# Designing a minibinder against a Chloroflexota nitroreductase

The target is a nitroreductase from an unclassified Chloroflexota bacterium, possibly one domain of it. The binder is a 77-residue minibinder made of three helices.

Target sequence: MVEKIKDTQPPRGLARLGWRAPIWFYRLGLGSLLGGRFVLLNHIGRKSGQPRQAVLEVIQHNQETGAYVVASGFGEKSDWYQNVIAHPEITLQVKKKRLTAYAERLELSQATEVMLDYNRHHPAALRTLAGILGYRTDGSETDVRFLAGVIPIVALKPRIL

Starting binder sequence: SLLFYVFFLLFILSKMVEGRELSKEAEEQLERIAKMAEKVQKMEESKSSSKEEIEVPFRELLFLVQFFQELLNREDD

Co-folded model of the target and the binder:
């Protein structure tokens, strides 16, 4: 009997996606690519205990606290969200840094202020996000306050503060 | 440039899936991501689309990436 082992897939990154990046892209360091718009979150599976990763868009970077604020667009059932609530001591890769940090869900008032600020700077992005999630919005303060109540907003607070 | 972020997202996803066997559902979502990334690239390179016009499919790409990560990192019951 031939034992069928699970084939180790060849590196299938951009080729698997049927897409080719220019050679200069591969010469850039990861830190240059993050640029502060995205963080790479390392989190712990709450059931499995396994290390896991997620790339998340930064919707606000608080300069006073150093916190990177992100949204759980799929709500409270999102696995990365529940993982960081269960195991809030996590690491981030952002810009050129690898940081230890603590994850904390913002209270409604703070989450609302973050979403209002996001809407002021990126109104098209907010409207698009709402549409993708099944909501229609004119971008009013009322709608933003509603969205802040259904989308968990999480601060990722670097320890070195 | 949005192309910078498209390449970044695809690179990170390629590293996250390296050496892993993906479910049929995950493979389907990866195909959707590839198609959306190509759409954003073509719009950006053609320069016929405004920044506002490209932002819509770019945000859709971000949504697909987030959804794919939910599948990849699912904590099964």
């Amino acid at each position: 009997m031939v034992e069928k082992i699970k084939d180790t897939q060849p590196p299938r990154g951009l080729a698997r996606l049927g897409w080719r990046a220019p050679i200069w892209f591969y010469r850039l360091g990861l830190g240059s690519l993050l640029g502060g718009r995205f963080v790479l979150l390392n989190h712990i599976g709450r059931k499995s205990g396994q290390p896991r990763q997620a790339v998340l868009e930064v919707i606000q970077h608080n300069q006073e606290t150093g916190a990177y604020v992100v949204a759980s667009g799929f709500g409270e059932k999102s696995d990365w969200y529940q993982n960081v609530i269960a195991h809030p001591e996590i690491t981030l890769q952002v810009k050129k840094k690898r940081l230890t940090a603590y994850a904390e869900r913002l209270e409604l008032s703070q989450a609302t202020e973050v979403m209002l600020d996001y809407n002021r700077h990126h109104p098209a992005a907010l409207r698009t996000l709402a549409g993708i999630l099944g909501y229609r919005t004119d971008g009013s303060e009322t709608d933003v306050r509603f969205l802040a109540g259904v989308i968990p907003i999480v601060a990722l607070k670097p320890r070195i503060l | 440039s949005l192309l910078f972020y498209v390449f970044f997202l695809l690179f990170i996803l390629s590293k996250m899936v390296e050496g892993r066997e993906l479910s049929k559902e995950a493979e389907e979502q990866l195909e959707r991501i590839a198609k959306m990334a190509e759409k954003v690239q073509k719009m950006e390179e053609s320069k016929s689309s405004s920044k506002e016009e490209i932002e819509v499919p770019f945000r859709e790409l971000l949504f697909l990436v987030q959804f794919f990560q939910e599948l990849l990192n699912r904590e099964d019951d």

Every structure and outcome here was computed, with the effect of each swap inferred from how a structure prediction model scored the interface; nothing was measured.

The target site has two characters. One part is greasy: L30, L33, L34 and F38, with W24 and F25 nearby and V55 on a neighboring strand. The other is polar, with R37, R52, E57, S78 and D79 offering charges and hydrogen bonds. In the starting model, binder helix 1 lays a row of phenylalanines and leucines over the greasy part. Helix 3 mixes greasy and polar contacts, and the loop after it reaches target residues G45 to S48. Helix 2 touches the target only lightly, near L17.

Each candidate below changes the working design, which at first is the starting sequence.

## 1. E55Q, L62I and Q69E

How does helix 3 respond to three modest swaps? In the working design, E55 forms a salt bridge with target R37, L62 packs against F38, and Q69 rests on A54 and V55 while its side chain hydrogen-bonds to the backbone of V55.

Prediction: the candidate is far inferior by the score, and the working design stays. The model can't place this variant confidently, so its new contacts can't be read. E55Q removes the charge that pairs with R37, which may contribute, but the three swaps can't be separated.

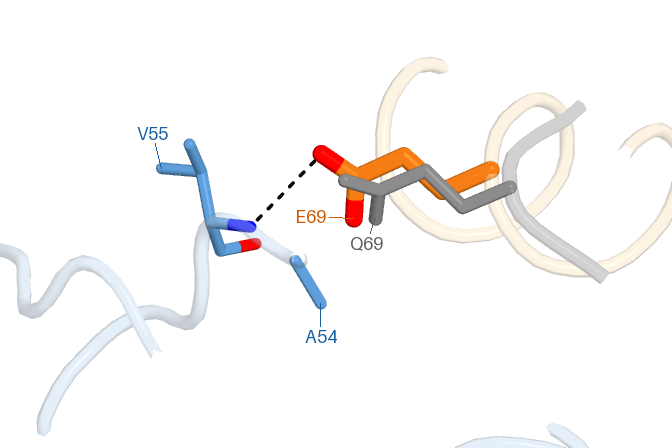
The Q69E swap near target residues A54 and V55, with the old side chain in gray, the new one in orange and the target in blue. Throughout, dashed lines are the polar contacts of just the one model drawn; a bond that most other predictions lack is treated as absent in the text.

## 2. F63Y

What does one added hydroxyl do in the middle of helix 3? F63 packs against target F74 and I132.

Prediction: this candidate scores far below the working design, which is kept. No reliable docking emerges. Since this is a single swap, the loss belongs to it; the likely reason is that the polar hydroxyl is poorly accommodated in greasy surroundings.

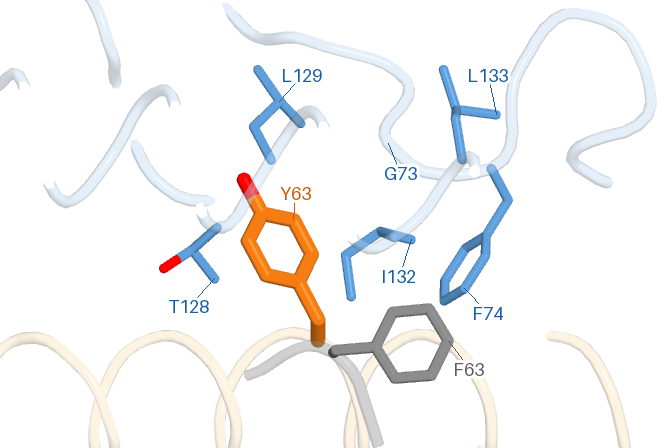
The F63Y swap among target residues G73, F74, T128, L129, I132 and L133.

## 3. L10M, E70S and E75H

Can one helix 1 contact and two acidic residues change together? L10 packs on target L17. E70, on helix 3, touches F74 and S78 and hydrogen-bonds to S78 and the backbone of D79, despite sitting near D79's like charge. E75, in the final loop, forms a salt bridge with R52 and hydrogen bonds with S48 and the backbone of K47.

Prediction: the candidate is predicted to bind much more weakly, so none of the swaps is carried forward. Its pose is too uncertain to show what replaced the old contacts. Losing E75's negative charge near R52 is a plausible factor, though the other two swaps may matter as much.

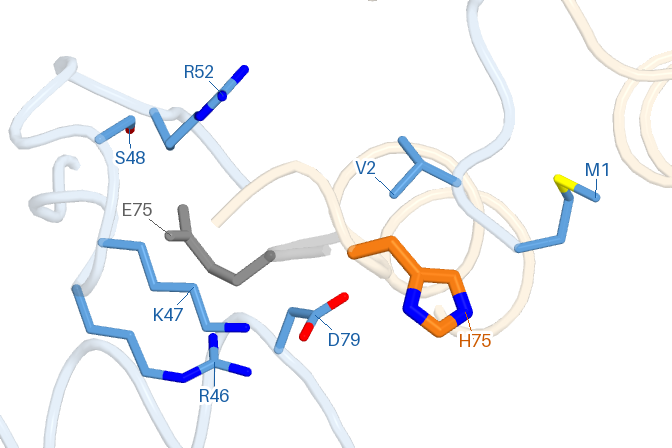
The E75H swap beside target residues M1, V2, R46, K47, S48, R52 and D79.

## 4. N73Q

Does a slightly longer side chain with the same amide group work at the end of helix 3? N73 packs on target R52, and its side chain hydrogen-bonds to the backbone of Q53.

Prediction: far worse by the score, and N73 stays. The model finds no dependable arrangement for the variant. With the chemistry unchanged, size is the likely issue: the longer glutamine may not fit where asparagine does.

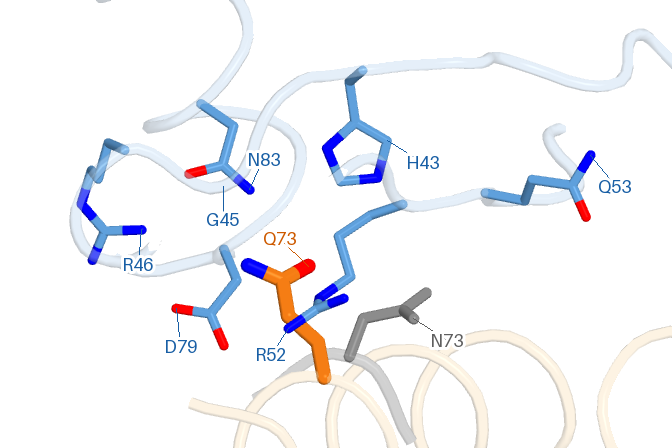
The N73Q swap near target residues H43, G45, R46, R52, Q53, D79 and N83.

## 5. F7I and I12K

What if helix 1 trades a ring for a branched chain, and a greasy residue for a charged one? F7 packs on target P22, W24 and F25, while I12 packs on V55.

Prediction: the working design scores far above this candidate and is retained. The variant's docking is unresolved. A lysine facing V55 would put charge against a greasy side chain, a likely penalty, but F7I could also be responsible.

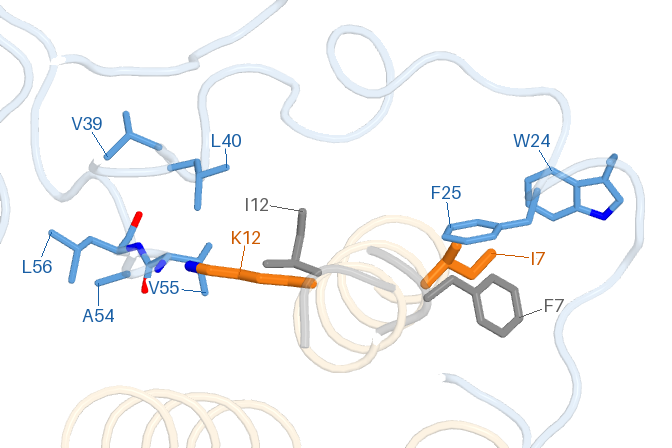
The F7I and I12K swaps, laid onto the earlier design's pose, near target residues W24, F25, V39, L40, A54, V55 and L56.

## 6. L30N and E75T

Can helix 2 give up a greasy contact while the final loop gives up a charge? L30 packs on target L17, and E75 still has its salt bridge with R52 and its hydrogen bonds around K47 and S48.

Prediction: the candidate is much inferior by the score, and both original residues remain. Again the model offers no trustworthy pose. Threonine can't supply the negative charge that pairs with R52, which may explain part of the drop; L30N clouds the verdict.

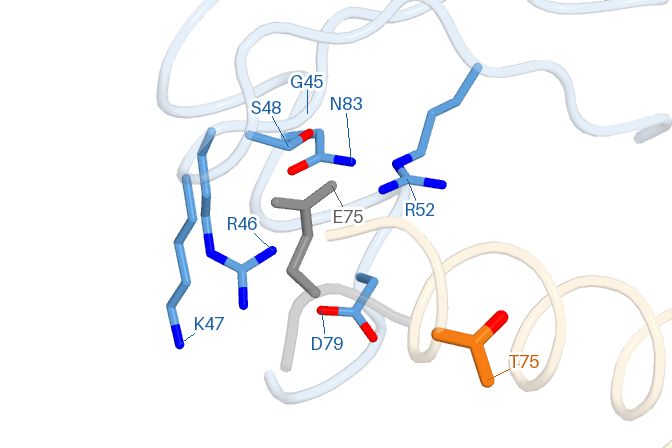
The E75T swap, laid onto the earlier design's pose, near target residues G45, R46, K47, S48, R52, D79 and N83.

## 7. Y5Q and Q66E

What happens when helix 1 loses an aromatic ring and helix 3 gains a negative charge? Y5 packs on target R37 and F38. Q66 makes only slight contact with F74.

Prediction: this candidate is superior by the score, and both swaps are carried forward. Q5 keeps F38 but drops R37, while E66 packs on F74 and its side chain hydrogen-bonds to the backbone of G73. Elsewhere, F8 loses V55. The new polar contact at E66 may help, but the swaps were not tested apart.

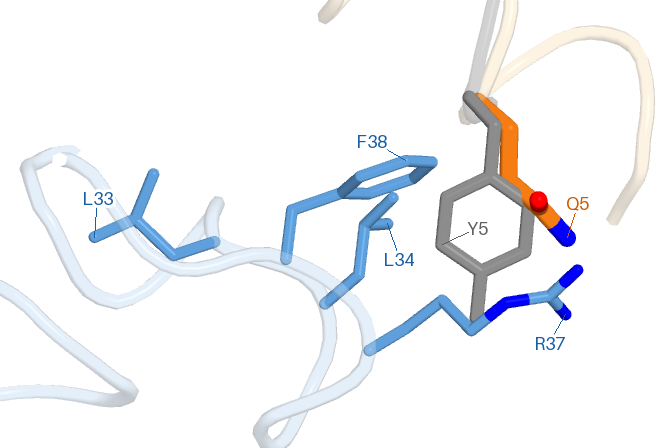
The Y5Q swap near target residues L33, L34, R37 and F38.

## 8. S14A, V56T and R74K

Do three residues at the edge of the interface matter? S14 on helix 1 grazes target P11 and L14, V56 on helix 3 grazes A124, and R74 in the final loop comes near R52 and D79.

Prediction: the candidate scores far below the working design and is dropped. Its placement is not reliable. Such slight contacts don't explain so large a fall.

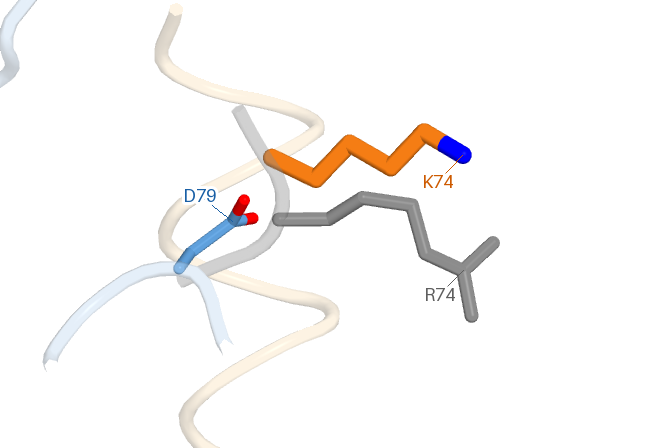
The R74K swap beside target residue D79.

## 9. F4M, Q5D and R59Y

Can both outer helices be retuned around target R37? On helix 1, F4 packs on W24 and Q5 on F38. On helix 3, R59 sits near R37's like charge, forms a salt bridge with E57, hydrogen-bonds to Y118, and packs on A125 and T128.

Prediction: the candidate is predicted to bind more tightly, and all three swaps join the working design. D5 forms a salt bridge with R37, and Y59 hydrogen-bonds to R37, E57, Y118 and H122. M4 has no steady contact. A likely reason is better charge matching, with a negative residue added near R37 and a positive one removed, though the swaps share the result.

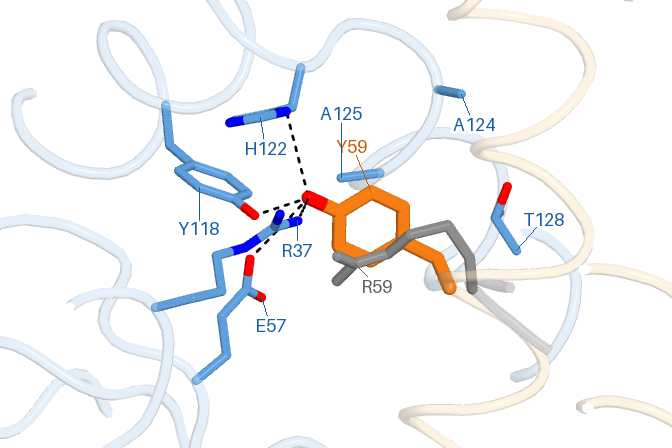
The R59Y swap among target residues R37, E57, Y118, H122, A124, A125 and T128.

## 10. L9V, L10Q and E66K

How much change can helix 1's greasy face take, alongside a charge reversal on helix 3? L9 packs on target F38 and V55, and L10 on L14 and W19. E66 packs on G73 and F74 and hydrogen-bonds to the backbone of G73.

Prediction: far inferior by the score, so the working design is unchanged. The model can't fix the variant in place. L10Q puts a polar group where leucine met greasy residues, one plausible cause among three.

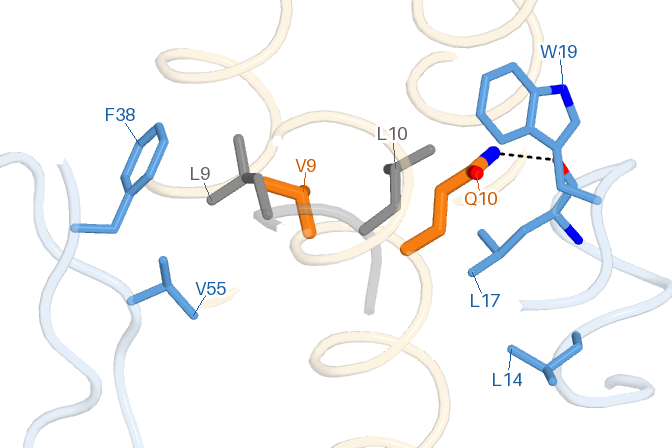
The L9V and L10Q swaps near target residues L14, L17, W19, F38 and V55.

## 11. A34W

Would a large ring help helix 2 reach the target? A34 is small and packs on target L17.

Prediction: the candidate scores level with the working design, which stays as it is. W34 packs on G18 and W19 instead of L17, while L10 loses its contact with L14. The extra aromatic surface seems to trade one set of contacts for another.

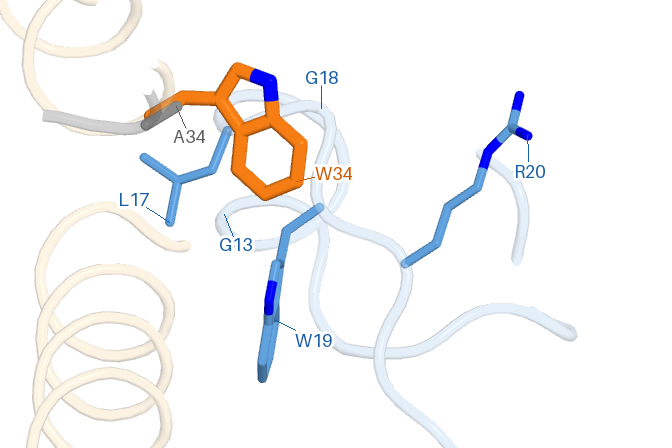
The A34W swap near target residues G13, L17, G18, W19 and R20.

## 12. M16K and E70Q

Can a positive charge on helix 1 and a neutral residue on helix 3 serve the polar rim? M16 packs on target Q53. E70 touches F74 and S78 and hydrogen-bonds to S78 and the backbone of D79, close to D79's like charge.

Prediction: the candidate is predicted to bind far more weakly, and neither swap is kept. K16 hydrogen-bonds to the backbone of Q53, and Q70 bonds with D79 but loses F74 and S78. Easing the charge clash evidently doesn't rescue the pair; the lost S78 bond may count against it.

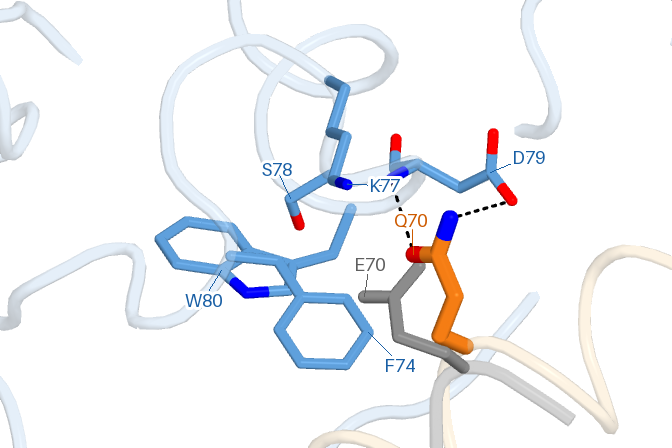
The E70Q swap near target residues F74, K77, S78, D79 and W80.

## 13. E55F and F67V

What if helix 3 swaps an acid for a ring at one position and a ring for a smaller chain at another? E55 now packs on and hydrogen-bonds to target H122, while F67 packs on F74.

Prediction: the working design scores far above this candidate and remains in place. F55 merely grazes R37 and A124, and V67 still meets F74. Phenylalanine can't replace E55's hydrogen bond, a likely part of the loss, though F67V came with it.

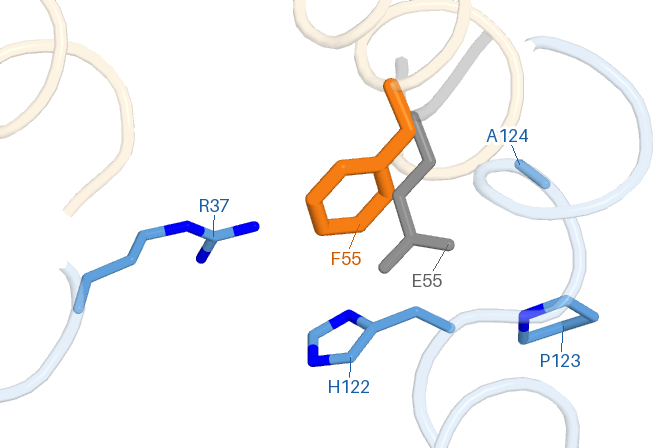
The E55F swap near target residues R37, H122, P123 and A124.

## 14. L62Y

What does a ring with a hydroxyl do at a greasy position on helix 3? L62 packs on target F38 and E57.

Prediction: the candidate is superior by the score, and Y62 is carried forward. It keeps both contacts, adds packing on L56, and its side chain hydrogen-bonds to the backbone of E57. As the only swap, it earns the gain, probably because tyrosine offers both greasy surface and a polar group here.

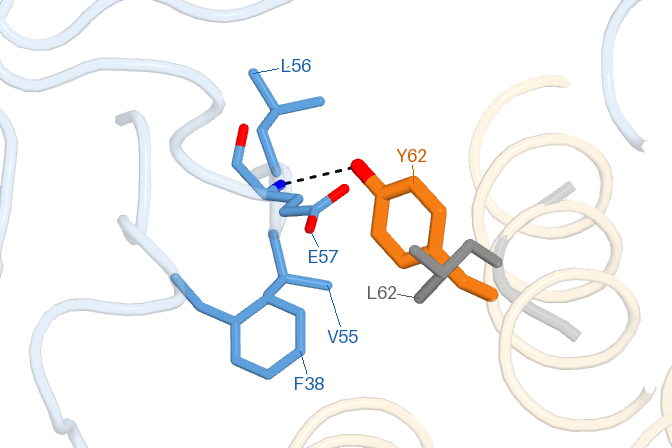
The L62Y swap among target residues F38, V55, L56 and E57.

## 15. M4I, F7W and E60I

Can three contacts be made greasier or bulkier at once? M4 packs on target W24, F7 on A21 and F25, and E60, on helix 3, on T128.

Prediction: much worse by the score, and all three originals stay. No settled pose is available to compare. F7W may be too bulky for its spot, but the evidence can't single it out.

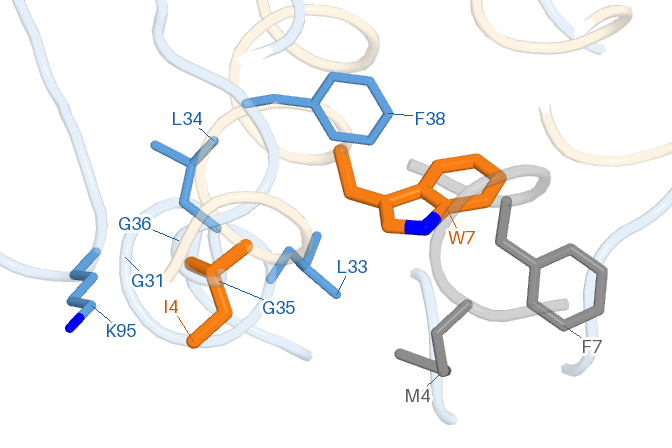
The M4I and F7W swaps, laid onto the earlier design's pose, near target residues G31, L33, L34, G35, G36, F38 and K95.

## 16. A34K and N73H

Do a long charged chain on helix 2 and a ring at the end of helix 3 suit the site? A34 packs on target L17; N73 packs on R52 and hydrogen-bonds to the backbone of Q53.

Prediction: the score is about the same, so the working design is not replaced. K34 scarcely meets L17 and G18. H73 loses the Q53 bond but gains one to R52, a trade that may balance out.

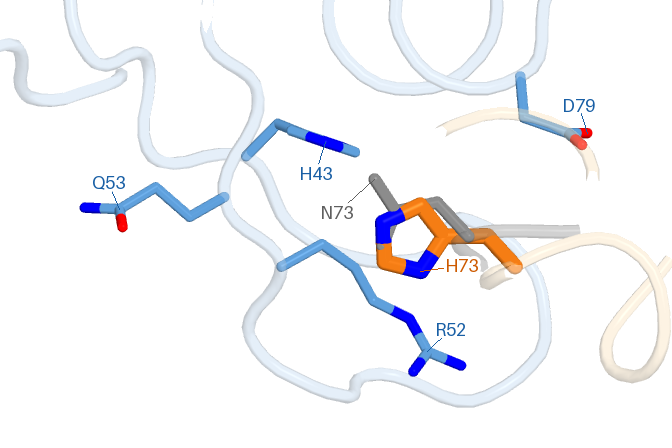
The N73H swap near target residues H43, R52, Q53 and D79.

## The overall best

The best design is the one reached with L62Y. It carries F4M, Y5D, R59Y, L62Y and Q66E, and is far superior to the start by the score. Whether it really binds is unknown.

Final binder sequence: SLLMDVFFLLFILSKMVEGRELSKEAEEQLERIAKMAEKVQKMEESKSSSKEEIEVPFYELYFLVEFFQELLNREDD

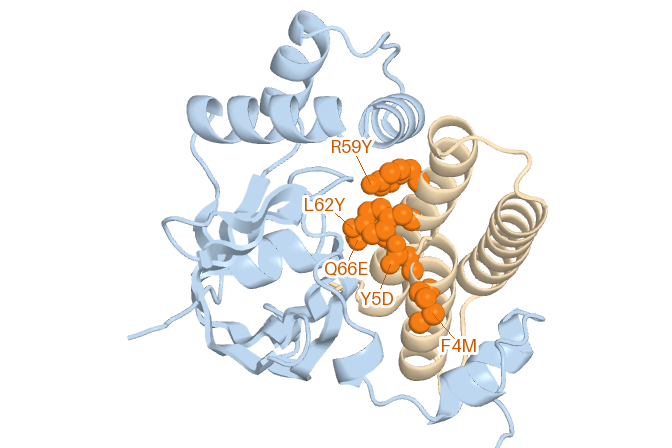
The whole final complex, with the target in pale blue, the binder in pale orange and the side chains that differ from the start as orange spheres.

## What this target wants from a binder

The predictions favor a greasy helix 1 over target L30, L33, L34, F38 and V55, with F7, F8, L9, L10, F11 and I12 doing the covering. Every candidate that altered F7, L9, L10 or I12 fell far behind, always with other swaps aboard. At position 5, an acid that can pair with R37 appears in the best design.

On helix 3, the clearest lessons come from single swaps. Position 62 favors tyrosine over leucine, facing F38 and E57. Position 63 favors phenylalanine, without a hydroxyl, near L129 and I132. Position 73 favors asparagine over glutamine, while histidine held level alongside A34K. Y59, with hydrogen bonds to R37, E57 and Y118, arrived in a winning group, so its own share is unproven.

The acids E55, E70 and E75 look worth keeping for their polar contacts with H122, S78 and R52, though each was changed only in company. Position 34 is tolerant: tryptophan scored level alone, and lysine did so beside N73H. What the predictions advise against is polar or charged groups pushed into the greasy patch, and the loss of acids that meet a polar partner.